# Reading an antibody interface on a nuclear transport factor 2 family protein

A helical aspartate, met by two antibody arginines and a phenylalanine, was the most distinctive residue of this site. It belonged to the target, a nuclear transport factor 2 family protein from Gammaproteobacteria, and the binder was an antibody Fv. All structures and binding outcomes here were computed rather than measured.

Target sequence: MTSNNALIESFKCGYQDLLKTDCSQLDLFYAQDLLFKDPIHEIRGLVALEDYLINLSSELQECRFEYLDQLISDQAAYIKWVMHFRHPKLGSKLIDVRGVSHLKWTDKIDFHEDFYDMGAMLYEQVPLIGSVTQWLKQRLAN

Starting binder: VH: QVQLVQSGAEVKKPGSSVKVSCKVSGGSFNRYYTNWVRQAPGQGLEWMGRIIARFGIINYAQKFQGRVTITADESTSTAYMELSSLRSEDTAVYYCARSWGIAGLDIWGQGTMVTVSS VL: DIQMTQSPSSLSASVGDRVTITCQASQDIYDYLNWYQHKPGKAPNLLISDADTLQTGVPSRFSGSGSGTHFTFTISSLQPEDIATYYCQHQVNGSSATFGQGTKLEIK

Predicted starting complex, target first:
Amino acid sequence: MTSNNALIESFKCGYQDLLKTDCSQLDLFYAQDLLFKDPIHEIRGLVALEDYLINLSSELQECRFEYLDQLISDQAAYIKWVMHFRHPKLGSKLIDVRGVSHLKWTDKIDFHEDFYDMGAMLYEQVPLIGSVTQWLKQRLAN
Amino acid sequence: QVQLVQSGAEVKKPGSSVKVSCKVSGGSFNRYYTNWVRQAPGQGLEWMGRIIARFGIINYAQKFQGRVTITADESTSTAYMELSSLRSEDTAVYYCARSWGIAGLDIWGQGTMVTVSS
Amino acid sequence: DIQMTQSPSSLSASVGDRVTITCQASQDIYDYLNWYQHKPGKAPNLLISDADTLQTGVPSRFSGSGSGTHFTFTISSLQPEDIATYYCQHQVNGSSATFGQGTKLEIK
């Protein structure tokens, strides 16, 4: 594998099942000063990200990533995925959420931003609000 | 290299409480679960609860909710389990064991015999 | 809570036999299922994590498989030192981390 391909495969392997992730080995692919972002979080530094991931995984019953596609350049990558997760406060049903990770690096990943479908993750799992969301999505798609 | 060392055996009367300690040495404490598991004579293993000290995350088995209190002291790398309103059926060996996330309980303490006699 | 039903409850086999123990979960737990060996007078010992991941130092005659609700633990060739009680267990969040009732294994 090329150096960039090996970095991205290490990242994908580390996140394939979040509940099995050894957070002490995230420095194999993350820089110490990385910036992590998603629709509702901004986390600076690897120690803070490790703490966030440990805390998040303690709430989840299942959290796996199915990798669909990727584009890798000299200093950046986009990885398309589906996250399959269960949360006891969301009914303990398997929920699928589509998303994309935007990664940047110099030597190790120093920028990671996730884009994902907040509707599928949160709003559609709430009774009443979820039914309205699904009804509206179906009307807009037709 | 990582060791979990528990406090010594105890004899208690019904209605009292017991507090068992579990000190972690030779490795990390704060980000691991410390689990509490017991085995009564002739019975199977029974999970009681767990704690991650760094985040103050505590989970209790439904059977013990209201009777068990699990705490941790980060400065001494020690977890504690206190079981109140003791009954004779609480006579058991009590273990602490650590786990990383959802993974199995990989390192166990030596066990603490608690005898509840009327 | 998620209930674990383990079978058989006891088992007698000869040295060299293939031994199989099963564990059924009341809900889908994916592959988050662990197997332990518990010998008299000792603390329990983790043999297999995540349904099929053999722990360091555990002999290769031990194996596990399964996902979802049905799991299998196998000893390919029973040895005299394998006399113990074996437990399955899950640690799925939002539920008590439940052990199966145990399987007592004896050598004929």

H: and L: mark the binder's heavy and light chains, and target residues have no prefix. Numbering is sequential along each chain. Each step was compared with the parent sequence, the best design up to that point.

## The acidic helix and its surroundings

Step 1. Putting H:R31->D into the binder made predicted affinity fall sharply. This CDR-H1 arginine had formed salt bridges with E50 and D51 and rested against I54. The variant could not be placed reliably, plausibly because aspartate brought negative charge to an already acidic patch.

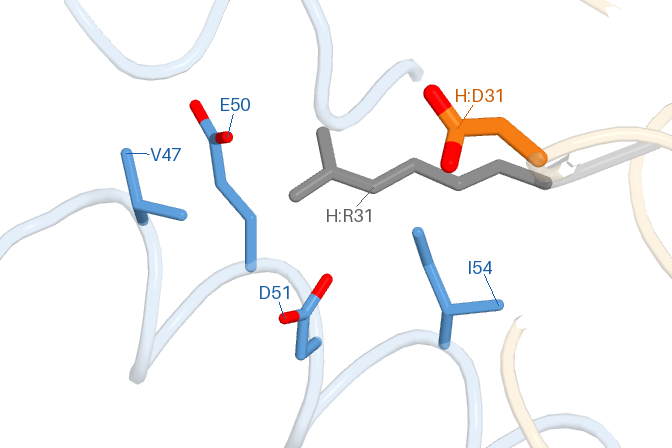
H:R31->D laid onto the parent pose, with the old side chain gray, the new one orange, and target V47, E50, D51 and I54 blue. The close-ups each come from a single predicted structure, whose polar contacts are dashed; a bond that most other predictions lack is treated as absent in the text.

Step 2. Carrying H:I57->L, the modelled complex appeared less stable than the parent's. In CDR-H2, isoleucine had grazed N55 and S58, whereas leucine leaned on E59. Contacts formed elsewhere, but L:Y32 lost its packing against E62 and L:D50 against K20, which may have outweighed the gains.

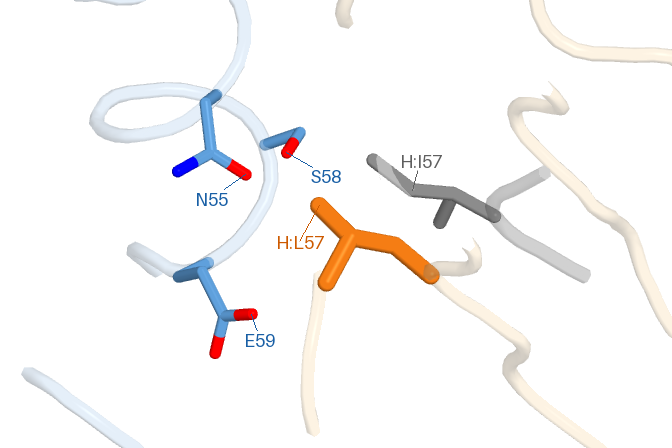
H:I57->L beside target N55, S58 and E59.

Step 3. In predicted binding, the H:Y33->V/H:I102->L/L:N93->I variant was severely impaired, with no dependable pose. H:Y33 had only brushed S58, and H:I102 in CDR-H3 had touched L19. L:N93 in CDR-L3 had hydrogen-bonded to the backbone of S57, S58 and L60. An isoleucine side chain cannot do that, although the combined mutations left the cause unresolved.

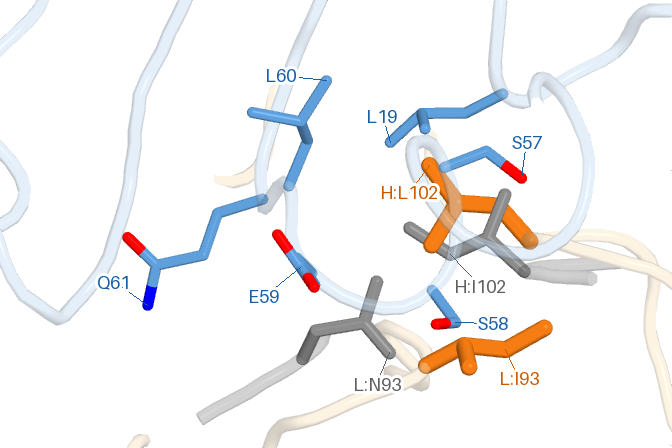
L:N93->I/H:I102->L laid onto the parent pose, near target L19 and S57 through Q61.

Step 4. With H:R54->Y, the computed association seemed to deteriorate greatly, and no clear pose emerged. The CDR-H2 arginine had lain against D51 in a salt bridge. Tyrosine offers bulk but no positive charge, a likely reason for the loss.

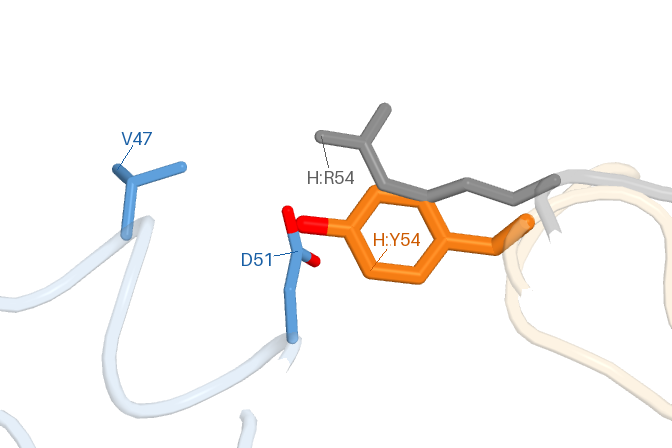
H:R54->Y laid onto the parent pose, near target V47 and D51.

## The surface around L19 and K20

Step 5. The CDR-L1 mutation L:D31->E greatly weakened predicted binding. Aspartate had paired with K20 while sitting close to the like-charged D17. Glutamate's extra reach may have upset that balance, but there was no trustworthy pose to confirm this.

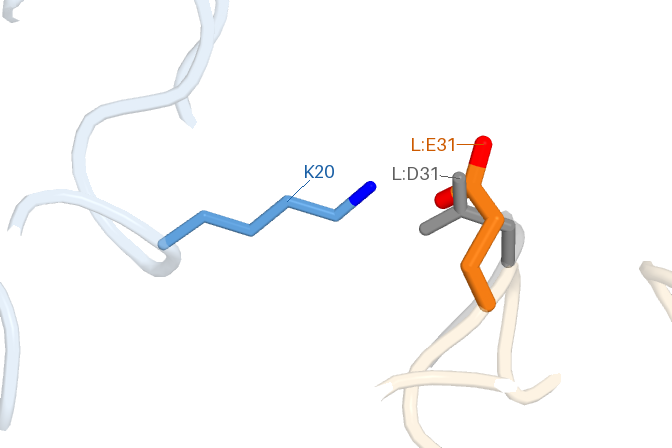
L:D31->E beside target K20.

Step 6. As for H:W100->L/H:G104->A/L:N93->I, it weakened expected affinity severely and left the pose uncertain. In CDR-H3, H:W100 had hydrogen-bonded to the T21 backbone and touched C23 and I54, while H:G104 had no consistent partner. Both the tryptophan ring and the L:N93 amide were removed, so no single mutation could be blamed.

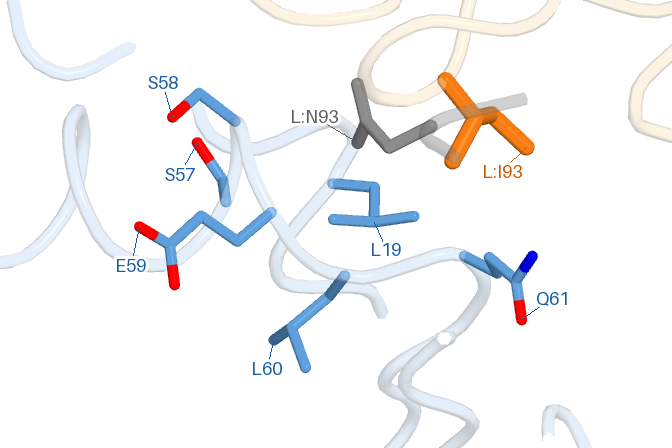
L:N93->I near target L19 and S57 through Q61.

Step 7. When L:Y32->E went into the binder, predicted affinity fell steeply. This CDR-L1 tyrosine had hydrogen-bonded to D17 and nestled among D17, L19, K20 and E62. The variant found no convincing pose, probably because a broad ring gave way to a negative charge between acidic residues.

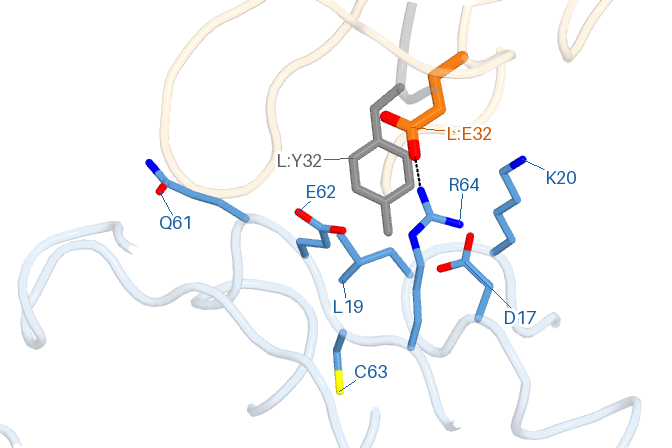
L:Y32->E among target D17, L19, K20 and Q61 through R64.

## The helix face at N55 and the loop at D22

Step 8. Carrying H:F55->R, the modelled complex appeared more stable, and the mutation was kept. Arginine preserved this CDR-H2 position's packing against D51 and I54, and added packing and a hydrogen bond with N55. H:I57 also settled against N55 and S58, though H:R31 lost its bridge to D51. A long side chain with a positive tip plausibly suited this partly nonpolar, partly acidic face.

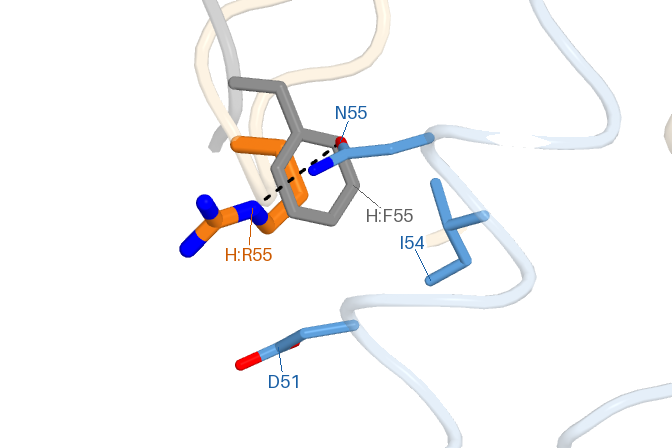
H:F55->R against target D51, I54 and N55.

Step 9. In predicted binding, the H:I102->V variant was improved, and it became the parent sequence. Both residues touched L19 and shared a backbone hydrogen bond with it, so the local contacts did not explain the gain. Elsewhere, H:Y32 gained hydrogen bonds to D22 and S24 as H:W100 let go of T21 and C23. The smaller valine may have allowed the loops to resettle.

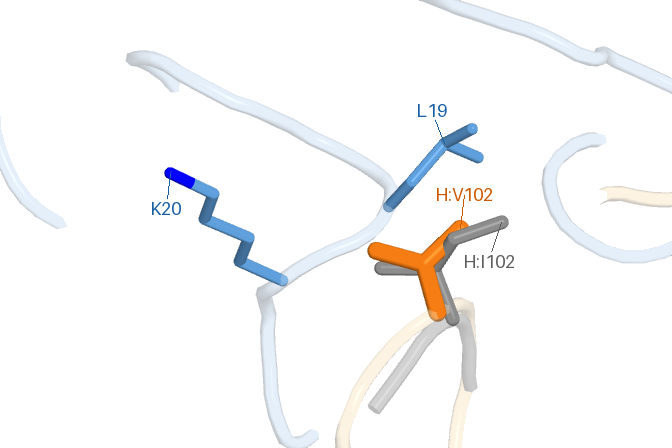
H:I102->V beside target L19 and K20.

Step 10. With H:I57->K, the computed association seemed to deteriorate. Lysine gained a hydrogen bond to S58 and a salt bridge to E59, but gave up isoleucine's contact with N55, and H:R55 stopped packing against D51. New polar contacts may not repay the cost of displacing water from a charged group.

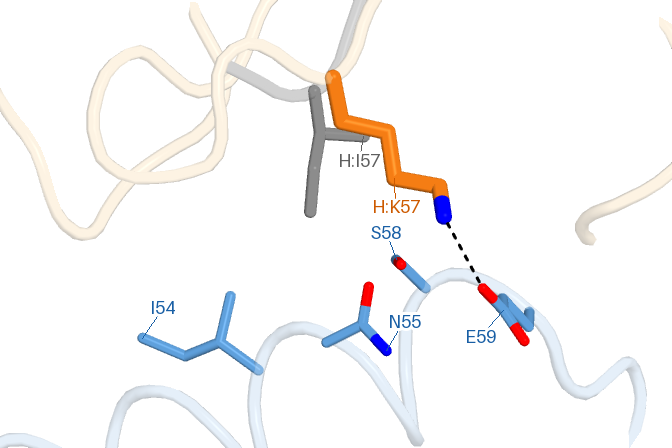
H:I57->K near target I54, N55, S58 and E59.

Step 11. Spanning CDR-H2 and CDR-L3, H:I52->L/H:R55->F/L:G94->N strengthened predicted binding, and all three mutations were carried forward. H:L52 kept isoleucine's contact with I54. The restored H:F55 covered D51, I54 and N55 without arginine's hydrogen bond. L:N94 made a backbone-to-backbone hydrogen bond with S58, where glycine had made no lasting contact.

Meanwhile, H:R31 regained its bridge to D51 and bonded to the V47 backbone, although H:I57 slipped off S58. The gain belonged to the combination and did not show that phenylalanine alone was preferable to arginine.

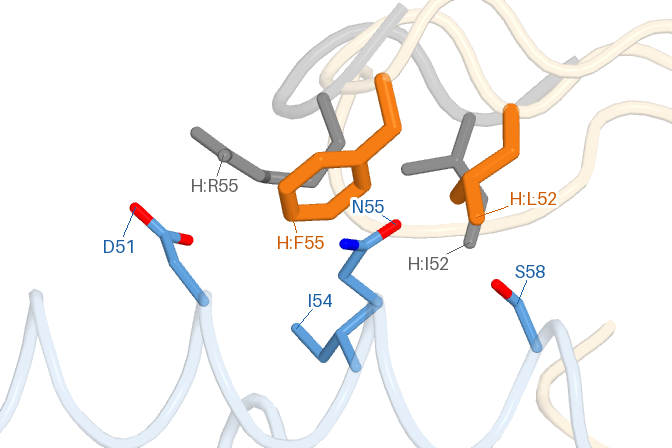
H:R55->F/H:I52->L against target D51, I54, N55 and S58.

Step 12. As for H:W100->F/H:G101->N/L:Y30->S, it weakened expected affinity. Phenylalanine stayed against D22 but lacked the hydrogen bond that tryptophan by then made to the K20 backbone. H:N101 bonded to S57 and the backbone of L19, a residue glycine had only skimmed, and L:S30 met E62 more fully than tyrosine had. However, H:Y32 lost its hold on D22, and H:R31 its bond to V47. Together, the losses apparently outweighed the additions.

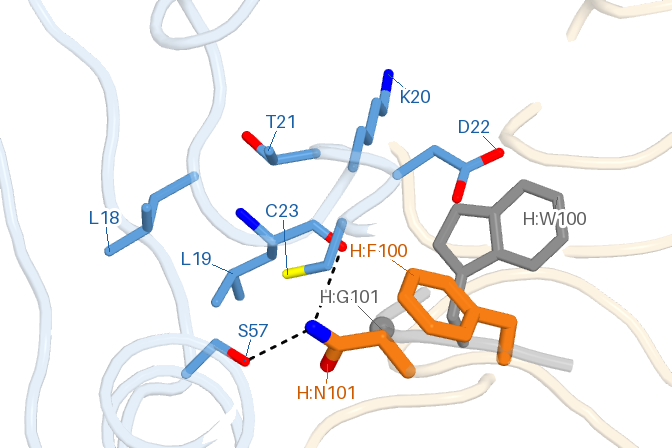
H:W100->F/H:G101->N near target L18 through C23 and S57.

## The patch between S24 and D51

Step 13. Putting H:R31->T/H:Y32->G/L:N94->S into the binder made predicted affinity drop sharply, with no reliable pose. Threonine could not reproduce arginine's salt bridges to E50 and D51, and glycine had no side chain to reach D22 and S24. L:N94 had bonded to S58 through its backbone, which serine could in principle also do. The CDR-H1 mutations were thus the likelier culprits, though neither was isolated.

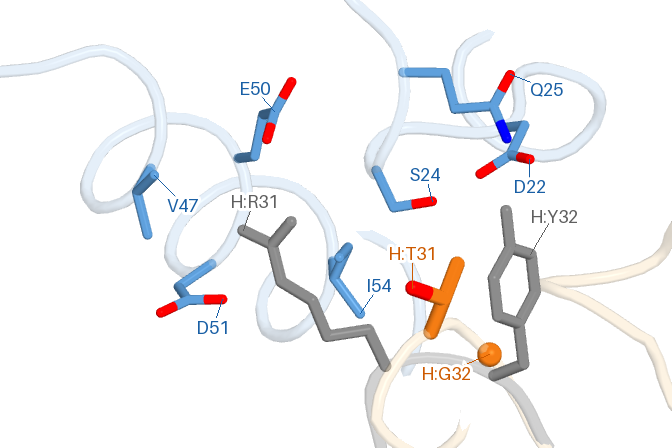
H:R31->T/H:Y32->G laid onto the parent pose, near target D22, S24, Q25, V47, E50, D51 and I54.

Step 14. Carrying H:R54->Y, the modelled complex appeared far less stable than the parent's, and its arrangement was uncertain. As in step 4, the mutation removed a salt bridge to D51, suggesting that this pairing mattered in both backgrounds.

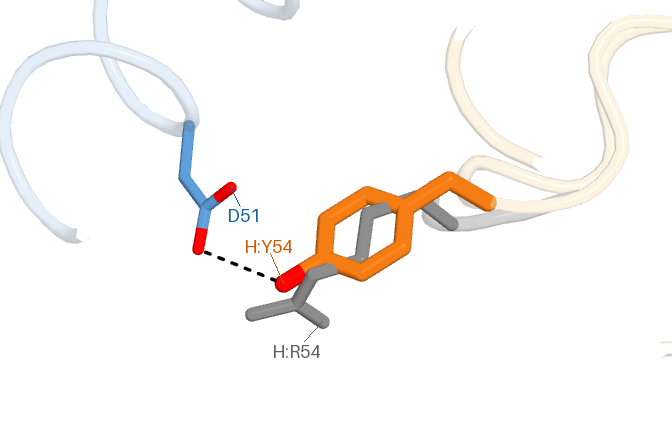
H:R54->Y beside target D51.

Step 15. In predicted binding, the H:R31->K/H:V102->I/L:Y30->I variant was greatly impaired. Lysine held on to E50 and I54 but lost arginine's contacts with D51, S24 and the V47 backbone, and H:L52 came away from I54. H:I102 added packing against K20, as did L:I30 against E62. Lysine probably could not span as many partners as arginine's forked tip, but reversing step 9 may also have contributed.

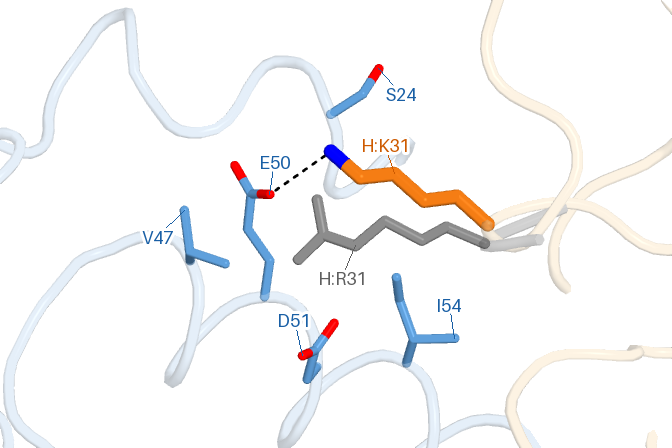
H:R31->K among target S24, V47, E50, D51 and I54.

Step 16. With H:R31->M, the computed association seemed to deteriorate severely, leaving no credible pose. Methionine is long and flexible but cannot form arginine's salt bridges with E50 and D51 or donate its hydrogen bond to V47. Length alone was apparently insufficient.

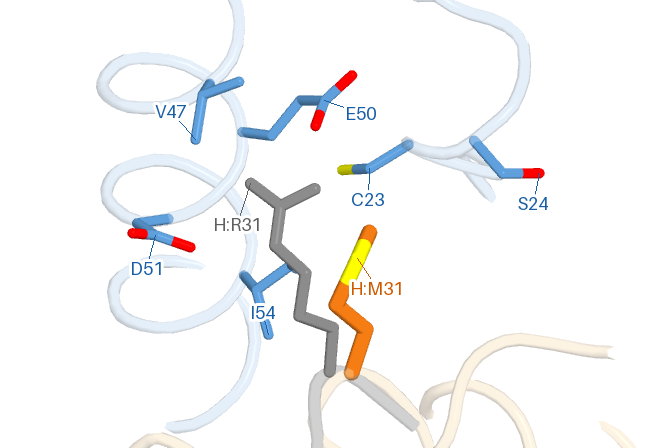
H:R31->M among target C23, S24, V47, E50, D51 and I54.

## The whole interface

The best design came from step 11. It was predicted to bind far better than the start, with a confidently modelled interface. It carried H:I52->L/H:I102->V/L:G94->N, with H:F55 back to its original identity.

Final binder: VH: QVQLVQSGAEVKKPGSSVKVSCKVSGGSFNRYYTNWVRQAPGQGLEWMGRILARFGIINYAQKFQGRVTITADESTSTAYMELSSLRSEDTAVYYCARSWGVAGLDIWGQGTMVTVSS VL: DIQMTQSPSSLSASVGDRVTITCQASQDIYDYLNWYQHKPGKAPNLLISDADTLQTGVPSRFSGSGSGTHFTFTISSLQPEDIATYYCQHQVNNSSATFGQGTKLEIK

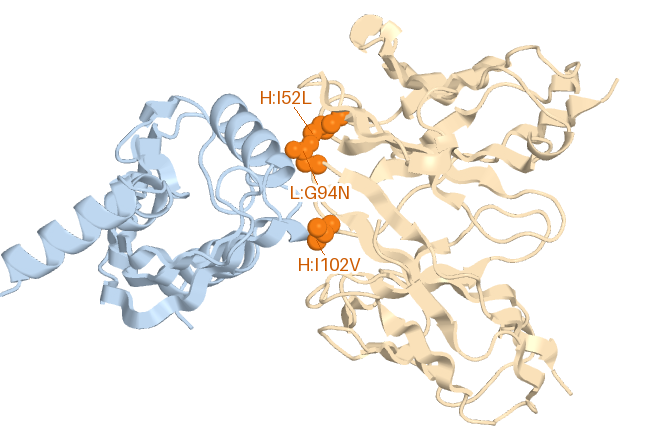
The final complex, with the target pale blue, the binder pale orange, and side chains that differ from the start as orange spheres.

Above all, the predictions favored arginines facing the acidic helix: H:R31 against E50 and D51, and H:R54 against D51. Beside them, they favored side chains able to cover I54, supplied by H:L52 and H:F55, with arginine also serving well in the latter position. Around L19 and K20, they preferred aromatic L:Y32, short acidic L:D31 and compact H:V102. The best model also used hydrogen bonds from H:Y32 to D22 and S24, and from H:W100, L:N93 and L:N94 to the target backbone, although these positions were changed only in combinations.

The predictions argued against removing either key arginine, placing an acid at L:Y32, lengthening L:D31, or exchanging H:I57 for leucine or lysine. Neither a conservative substitution nor an added contact guaranteed better predicted binding, because the rest of the interface often shifted with it.